A helical minibinder against a Marsarchaeota protein

A phenylalanine offers its ring at a protein surface otherwise lined with valines, leucines and a scattering of charged side chains. This surface belongs to the target, the Nitrosopumilus output domain-containing protein of Candidatus Marsarchaeota. Its partner is a helical minibinder of 80 residues. All structures and effects on binding described here come from structure prediction, not from experiment.

Target sequence: MRRRSNTEILSALDKALDSVLGPVVRRVIYVEVEQVFGVKRIDIPDEPDKFVQVLRMIFGVASSVLERVLAGEVAENLGLACDKMTLKDVFLRAKGEQ

Starting binder: SKKEELKKELEELLEAIEERFEKNPPLLLSAAYRIVLEESGMDEEELEELFADPEFRKEILKELMEEVRENLKKVFKKKQ

This is the structural model for those sequences.
């Protein structure tokens, strides 16, 4: 399994967020991750639990469905099978840690 | 059926997102302002006057929700 860099994972995440939510909402999410947890965009693949928690903060009850949708889109953009993977699982798989 | 389950899931997700859009306008409007400023080349003073208008802000939020709705429809259609 080829290891992906944070840059590659972020490109897939940007594309997924734009495809699902659009660039305005993507920007809101990244702003909140940095403001709430001090996590810069480039470091998001290292902090998947914090990213998911921001989704919960913004989207409430929709966050679990949204996470599942995003996991599928990110995995597809990275050429990974996403059967039953969480978004965290996708990040870890891309980094070669699963 | 899977098609009916996906349609219901899509409708529930869109309803929840629309509710959150109604409760978090400042963050959405700030992000929209920044993107328009960066992409349009519009004078910042003129853009600030547009975003100060409550009717313009309502229209922007409506357009953002419509964009999310269309995007999610495409994503769920792919899953069928």
């Amino acid at each position: 399994m080829r290891r992906r860099s944070n840059t590659e994972i972020l490109s897939a995440l940007d594309k997924a967020l734009d495809s699902v939510l659009g660039p305005v909402v993507r920007r809101v999410i990244y702003v909140e991750v940095e403001q709430v947890f001090g996590v810069k965009r480039i470091d998001i693949p290292d902090e998947p639990d914090k990213f998911v928690q921001v989704l919960r903060m913004i989207f409430g009850v929709a966050s679990s469905v949204l996470e599942r949708v995003l996991a599928g889109e990110v995995a597809e953009n990275l050429g990974l099978a996403c059967d039953k993977m969480t978004l965290k699982d996708v990040f870890l798989r891309a980094k070669g840690e699963q | 059926s899977k098609k009916e389950e996906l349609k219901k899931e899509l409708e529930e997700l869109l309803e929840a997102i629309e509710e959150r859009f109604e409760k978090n306008p400042p963050l959405l409007l700030s992000a929209a302002y920044r993107i328009v400023l960066e992409e349009s080349g519009m004078d910042e003073e003129e853009l600030e006057e547009l975003f100060a208008d409550p009717e313009f802000r309502k229209e922007i939020l409506k357009e953002l929700m419509e964009e999310v709705r269309e995007n999610l429809k495409k994503v769920f259609k792919k899953k069928q």

On the binder's first helix, Ile17 and Arg20 meet that phenylalanine, target Phe59, while Leu13 rests on target Ala62 and Glu9 pairs with target Arg68. The second helix crosses target Val24, Arg27 and Val28. The fourth runs past target residues Asp18 to Leu21 and ends near target Glu73 and Glu76. Each design is made from, and compared with, the best one so far, called the reference. Initially this is the starting binder.

The first design puts tyrosine in place of Leu28, aspartate in place of Asn71 and arginine in place of Val75, and is predicted to weaken binding greatly. In the reference, binder Leu28 grazes a cluster of target valines, Asn71 hydrogen-bonds to the backbone of target Asp18, and Val75 lies against target Glu73. The altered binder cannot be placed reliably. Added bulk or new charges may be responsible, but their effects cannot be separated.

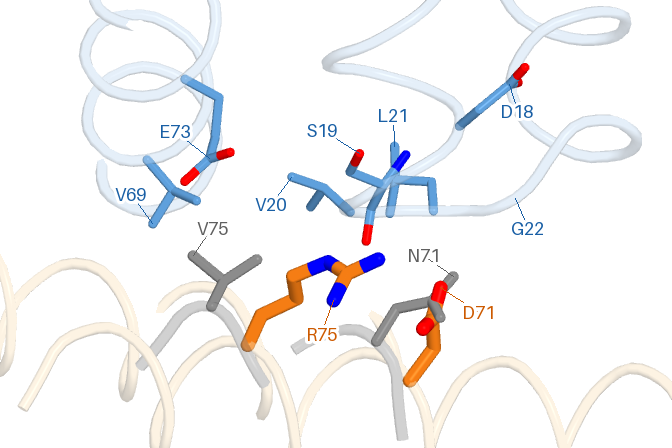
Arginine in place of Val75 and aspartate in place of Asn71, overlaid on the reference pose, with old side chains gray, new ones orange and target residues, including Asp18, Val20 and Glu73, blue. Throughout, dashed lines are the polar contacts of just the one model drawn; the text counts only contacts that most of the models share.

Glycine in place of Leu13, proline in place of Arg34 and arginine in place of Lys78 are together predicted to weaken binding severely. No dependable bound arrangement emerges. Glycine removes the side chain that covers target Ala62, and proline replaces one lying along target Arg27. Both tend to destabilize helices, so they seem likelier causes than the arginine, which keeps a positive charge for target Glu73 and Glu76.

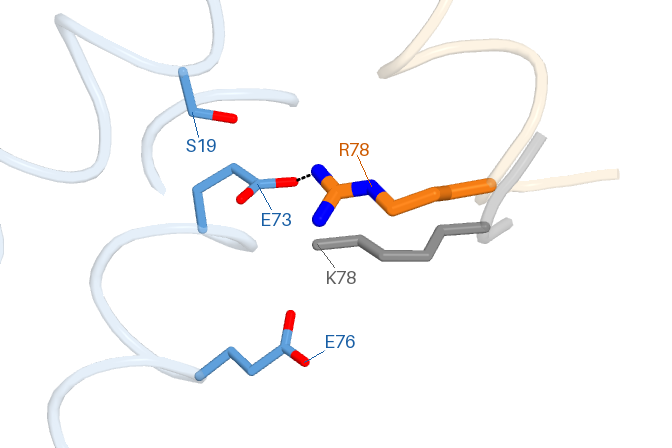
Arginine in place of Lys78, with target Ser19, Glu73 and Glu76.

A single change, tyrosine in place of Glu9, is predicted to weaken binding. The binder's glutamate both leans on target Val65 and forms a salt bridge with target Arg68. Tyrosine keeps only the nonpolar contact. Although binder Val75 now reaches target Val20, this apparently does not repay the lost charge pair.

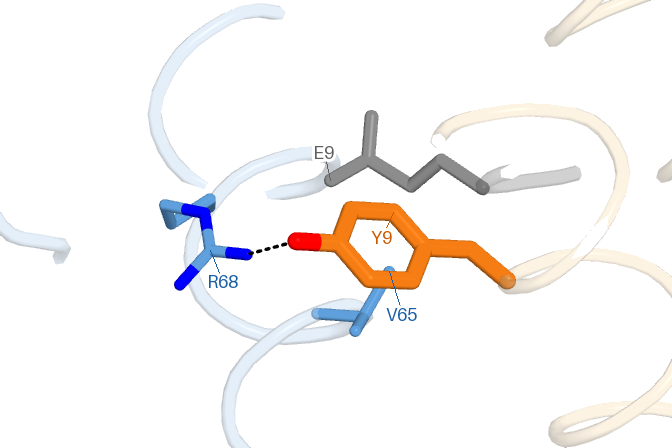
Tyrosine in place of Glu9, with target Val65 and Arg68.

With isoleucine in place of Glu9, the prediction is again weaker binding. The bridge to target Arg68 disappears, the branched side chain only brushes target Val65, and binder Phe21 loses its contact with target Val25. That neither an aromatic nor an aliphatic residue matches glutamate suggests that its charge is useful here.

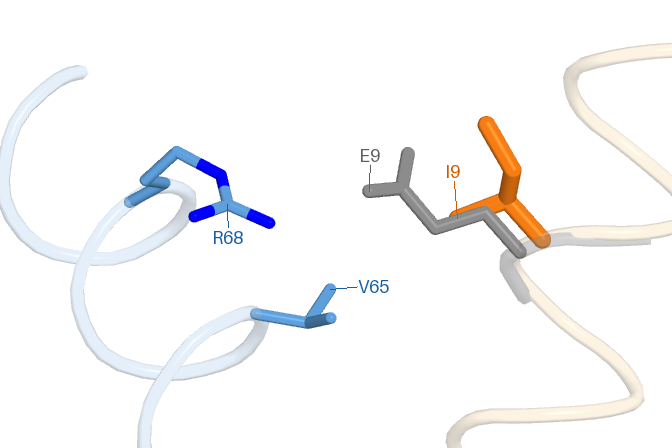
Isoleucine in place of Glu9, beside target Val65 and Arg68.

Tyrosine in place of Lys78 is predicted to weaken binding. Near the end of the binder's fourth helix, the lysine forms salt bridges with target Glu73 and Glu76. A neutral ring cannot reproduce these, which is a plausible cause, though the new complex is too uncertain to show what the tyrosine does.

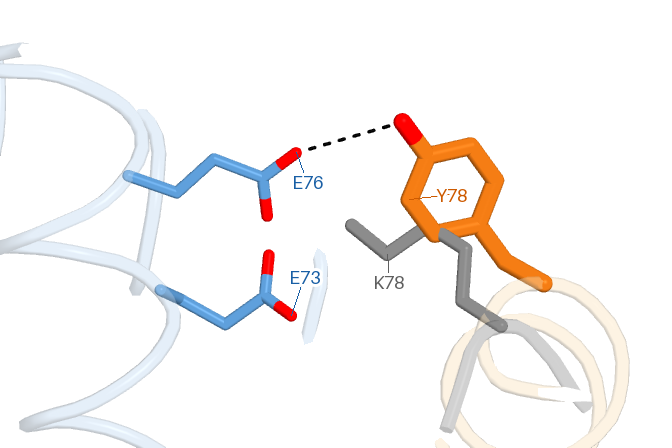
Tyrosine in place of Lys78, with target Glu73 and Glu76.

Valine in place of Ile35, on the second helix, is predicted to strengthen binding. Isoleucine touches target Pro23, Val24 and Arg27, whereas valine, one carbon smaller, keeps only target Val24. The contacts alone do not explain the gain, although a smaller side chain may let the helices fit together more easily. This design becomes the reference, and Val35 is carried forward.

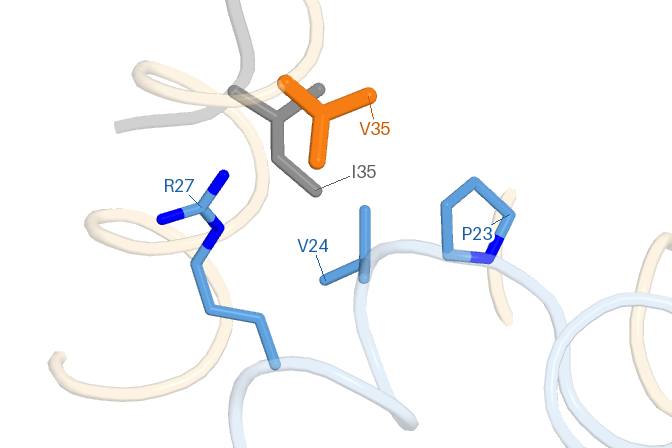
Valine in place of Ile35, with target Pro23, Val24 and Arg27.

A design combining aspartate in place of Glu9, leucine in place of Arg34 and methionine in place of Glu67 is predicted to weaken binding. Aspartate keeps the salt bridge with target Arg68 and touches target Val65. Leucine still lies on target Arg27, and methionine, like the glutamate it replaces, skims target Gly22 and Pro23. Binder Val75 even gains contact with target Val20, so the contacts leave the loss unexplained.

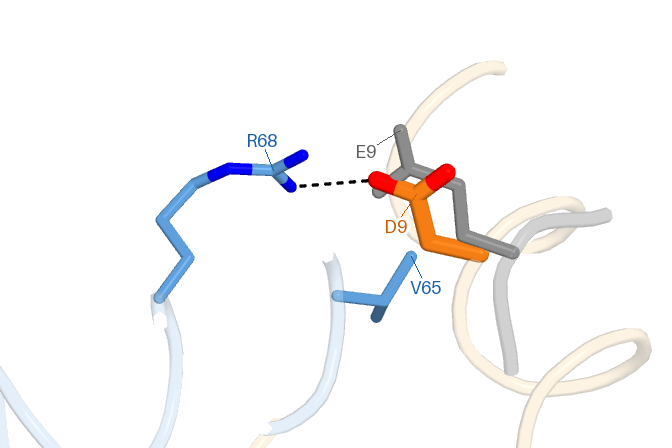
Aspartate in place of Glu9, with target Val65 and Arg68.

Threonine in place of Asn71 is predicted to weaken binding sharply. The binder's asparagine sits against target Ser19 and Val20 and hydrogen-bonds to the backbone of target Asp18. With threonine, the binder's position becomes uncertain. Threonine is also polar, but it branches next to the backbone, a shape that may suit neither the helix nor the close approach to the target.

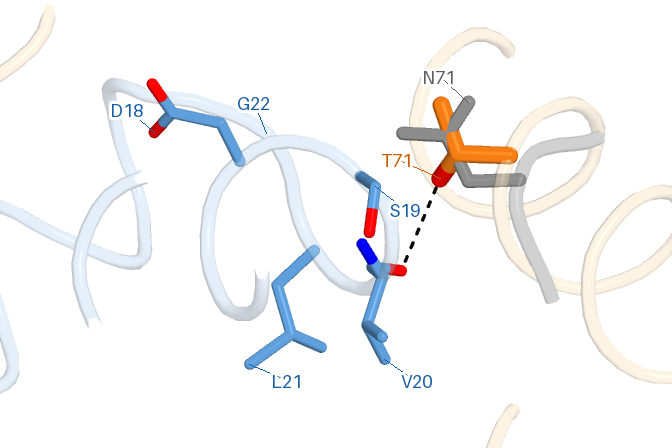
Threonine in place of Asn71, with target residues Asp18 to Gly22.

Lysine in place of Leu13, asparagine in place of Glu39 and arginine in place of Lys78 bring a large predicted weakening of binding, and the complex is left ill-defined. In the reference, binder Glu39 has no lasting partner, Lys78 pairs with target glutamates, and Leu13 lightly meets target Ala62, Val65 and Leu66. A charge facing that nonpolar patch is a reasonable suspect, but this design does not isolate it.

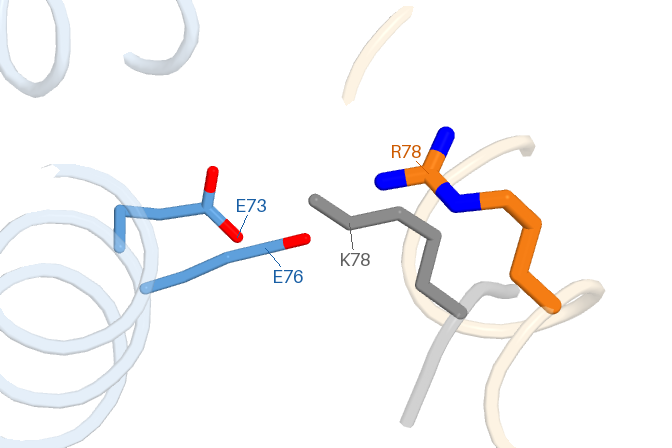
Arginine in place of Lys78, overlaid on the reference pose, with target Glu73 and Glu76.

The next design has asparagine in place of Ile17, glycine in place of Ala31 and arginine in place of Lys79. It is predicted to weaken binding greatly, and yields no trustworthy placement. Asparagine makes a partner of target Phe59 polar, glycine removes the methyl group resting on target Val24 and Arg27, and arginine retains a like charge near target Arg68. Lost nonpolar contact at either of the first two positions could contribute.

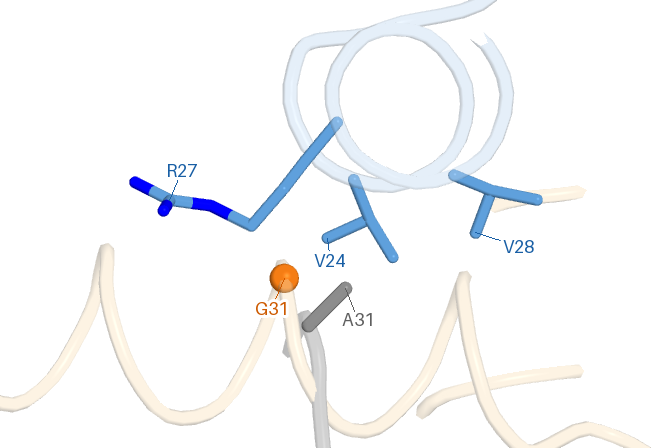
Glycine in place of Ala31, overlaid on the reference pose, with target Val24, Arg27 and Val28.

Tyrosine in place of Phe21 is predicted to weaken binding by a wide margin. The binder's phenylalanine rests on target Val25, and adding just a hydroxyl leaves the binder without a reliable position. The ring may occupy a tight, nonpolar space where a hydroxyl finds neither room nor a hydrogen-bonding partner.

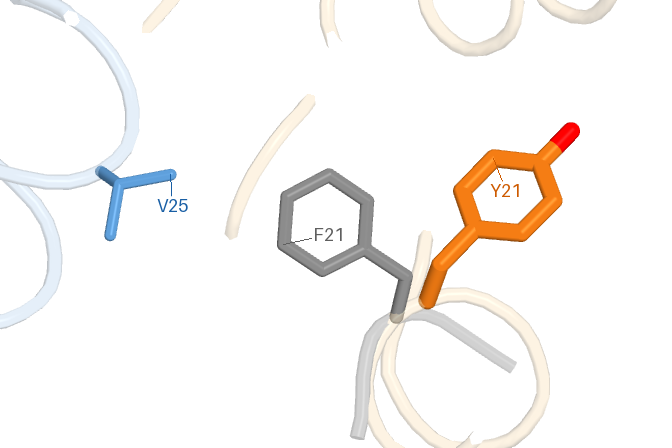
Tyrosine in place of Phe21, overlaid on the reference pose, with target Val25.

With aspartate in place of Leu13, binding is predicted to weaken drastically. The leucine only grazes target Ala62, Val65 and Leu66, yet its replacement leaves no well-defined complex. Taking a carboxylate out of water beside these side chains is probably costly, and aspartate may also unsettle the binder's helix. Even a light contact can mark a demanding position.

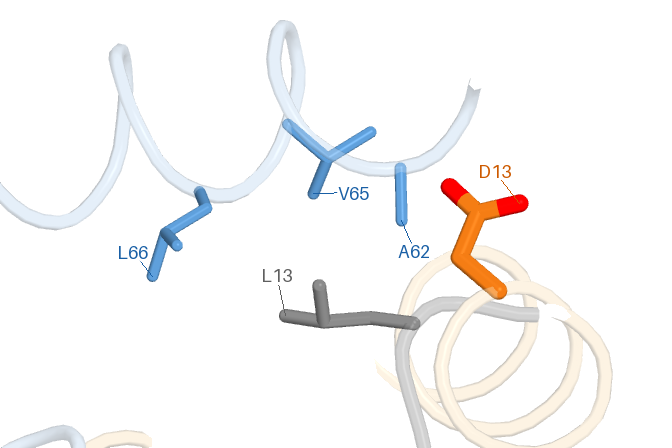
Aspartate in place of Leu13, with target Ala62, Val65 and Leu66.

Phenylalanine in place of Lys78 is predicted to weaken binding greatly. The salt bridges to target Glu73 and Glu76 vanish, and the ring finds no stable contact in exchange. Taken with the earlier tyrosine, this suggests that the acidic edge of the site has little to offer an aromatic side chain.

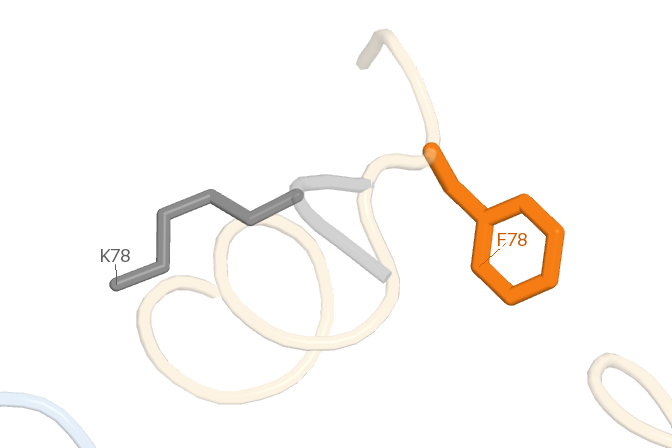
Phenylalanine in place of Lys78, with the reference binder overlaid on the new pose and no target residue near enough to be drawn.

Lysine in place of Glu9, methionine in place of Ala31 and lysine in place of Glu67 are jointly predicted to weaken binding severely. The bound geometry is unresolved, and any of the changes could contribute. Binder position 9 now carries the same charge as its former partner, target Arg68. Methionine needs more room than alanine against target Val24 and Arg27, and position 67 reverses its charge beside target Gly22 and Pro23.

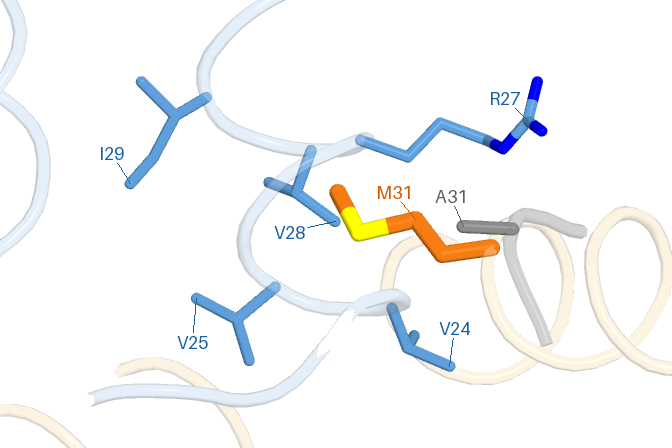
Methionine in place of Ala31, overlaid on the reference pose, with target Val24, Val25, Arg27, Val28 and Ile29.

Histidine in place of Asn71 is predicted to strengthen binding greatly. The hydrogen bond to target Asp18 goes, so it is evidently dispensable, and the ring lies against target Ser19, Leu21 and Gly22. Glycine, lacking a side chain, may leave a surface well suited to a flat ring.

The effects spread across the interface. Binder Phe21 moves from target Val25 to target Phe59, Ile17 gains target Ala62, and Ala31 gains target Val28. Meanwhile binder Arg20 and Leu27 give up their packing against target Ile58 and Val28, respectively. The gain may therefore reflect a resettling of the whole binder. This design, with Val35 and His71, becomes the reference.

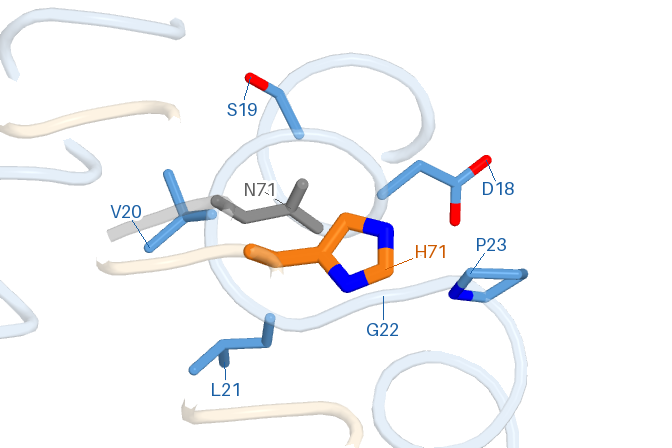
Histidine in place of Asn71, with target residues Asp18 to Pro23.

Serine in place of Asn24, isoleucine in place of Leu27 and arginine in place of Lys78 are together predicted to strengthen binding. Binder position 24, in a loop, has no regular target contact before or after. Isoleucine settles against target Glu32 and Met57, which leucine only brushes. Binder Lys78 has lost its partners in the current reference, whereas arginine hydrogen-bonds to target Ser19 and forms a salt bridge with target Glu73. Closer packing and arginine's longer reach could both help, but neither is tested alone. All three changes pass into the new reference.

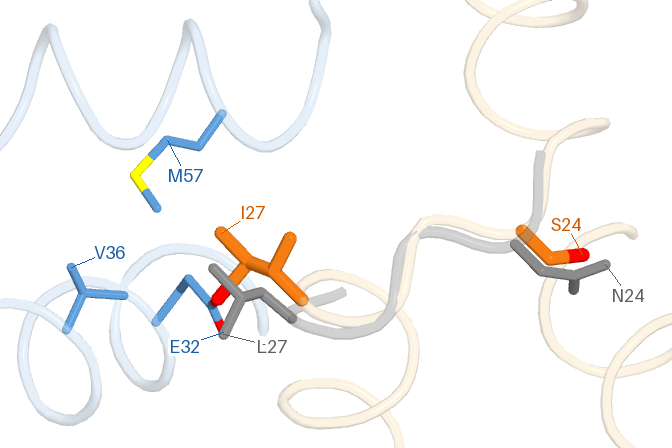
Isoleucine in place of Leu27 and serine in place of Asn24, with target Glu32, Val36 and Met57.

Threonine in place of Val75 is predicted to leave binding essentially unchanged. Valine's nonpolar contact with target Val20 gives way to a hydrogen bond with the backbone of target Ser19, and binder Leu72 also loses its packing against target Val20. The polar gain and nonpolar losses appear to cancel, and the reference keeps valine.

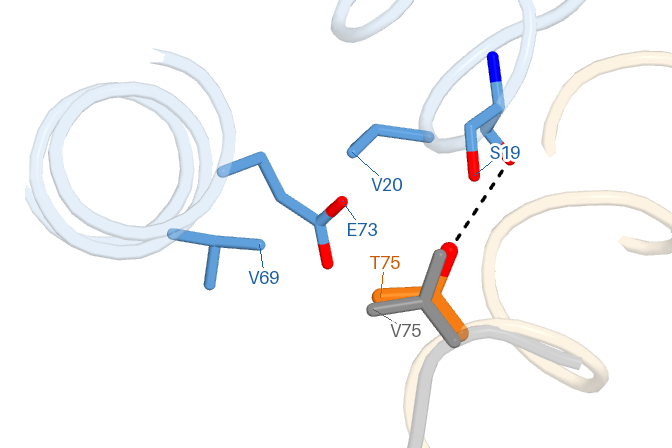
Threonine in place of Val75, with target Ser19, Val20, Val69 and Glu73.

A design with valine in place of Ile17, alanine in place of Val68 and threonine in place of Val75 is predicted to weaken binding greatly, and no credible docking remains. In the reference, binder Ile17 meets target Phe59, Ala62 and Leu66, while Val68 covers target Leu21 and Val25. Since the threonine alone is roughly neutral, shortening one or both of these side chains is the likely cause, though the changes may compound one another.

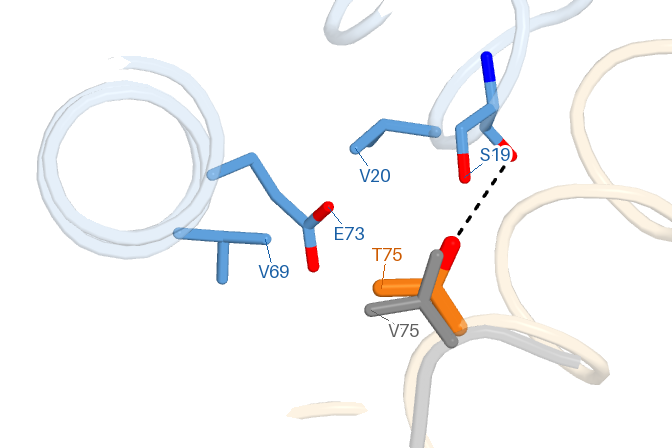
Threonine in place of Val75, shown near target Ser19, Val20, Val69 and Glu73.

The best design overall therefore carries Ser24, Ile27, Val35, His71 and Arg78. Its interface is modelled with confidence, and it is predicted to bind much more strongly than the starting binder.

Final binder: SKKEELKKELEELLEAIEERFEKSPPILLSAAYRVVLEESGMDEEELEELFADPEFRKEILKELMEEVREHLKKVFKRKQ

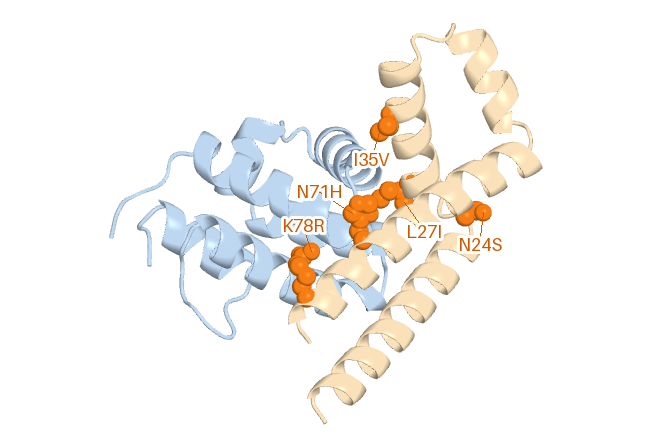
The whole final complex, with the target pale blue, the binder pale orange and the side chains that differ from the start as orange spheres.

The predictions favor a binder with a closely fitted nonpolar center. Binder Leu13, Ile17 and Phe21 cover the target patch formed by Phe59, Ala62, Val65 and Leu66, with binder Arg20 hydrogen-bonding to the neighboring target backbone. Binder Val68, Leu72 and Val75 cover target Val20, Leu21 and Val25, although position 75 also accepts threonine. The clearest individual preferences are for histidine at binder position 71, against target Ser19 to Gly22, and for valine over isoleucine at position 35.

Around this center, the predictions favor complementary charges: glutamate at binder position 9 for target Arg68, and a positive side chain at 78 for target Glu73. Arginine there is supported only as part of a set with Ser24 and Ile27, in a binder that already has His71. Binder Glu38 and Glu39 likewise pair with target Arg27 in the final model.

Single changes argue against aspartate at binder position 13, tyrosine at 21, threonine at 71, tyrosine or isoleucine at 9, and aromatic rings at 78. Combined changes suggest, less firmly, avoiding glycine or proline in the contact helices and smaller or polar side chains at 17 and 68. In the predictions, this target is best met by keeping its hydrophobic surface covered and answering the charges at its rim.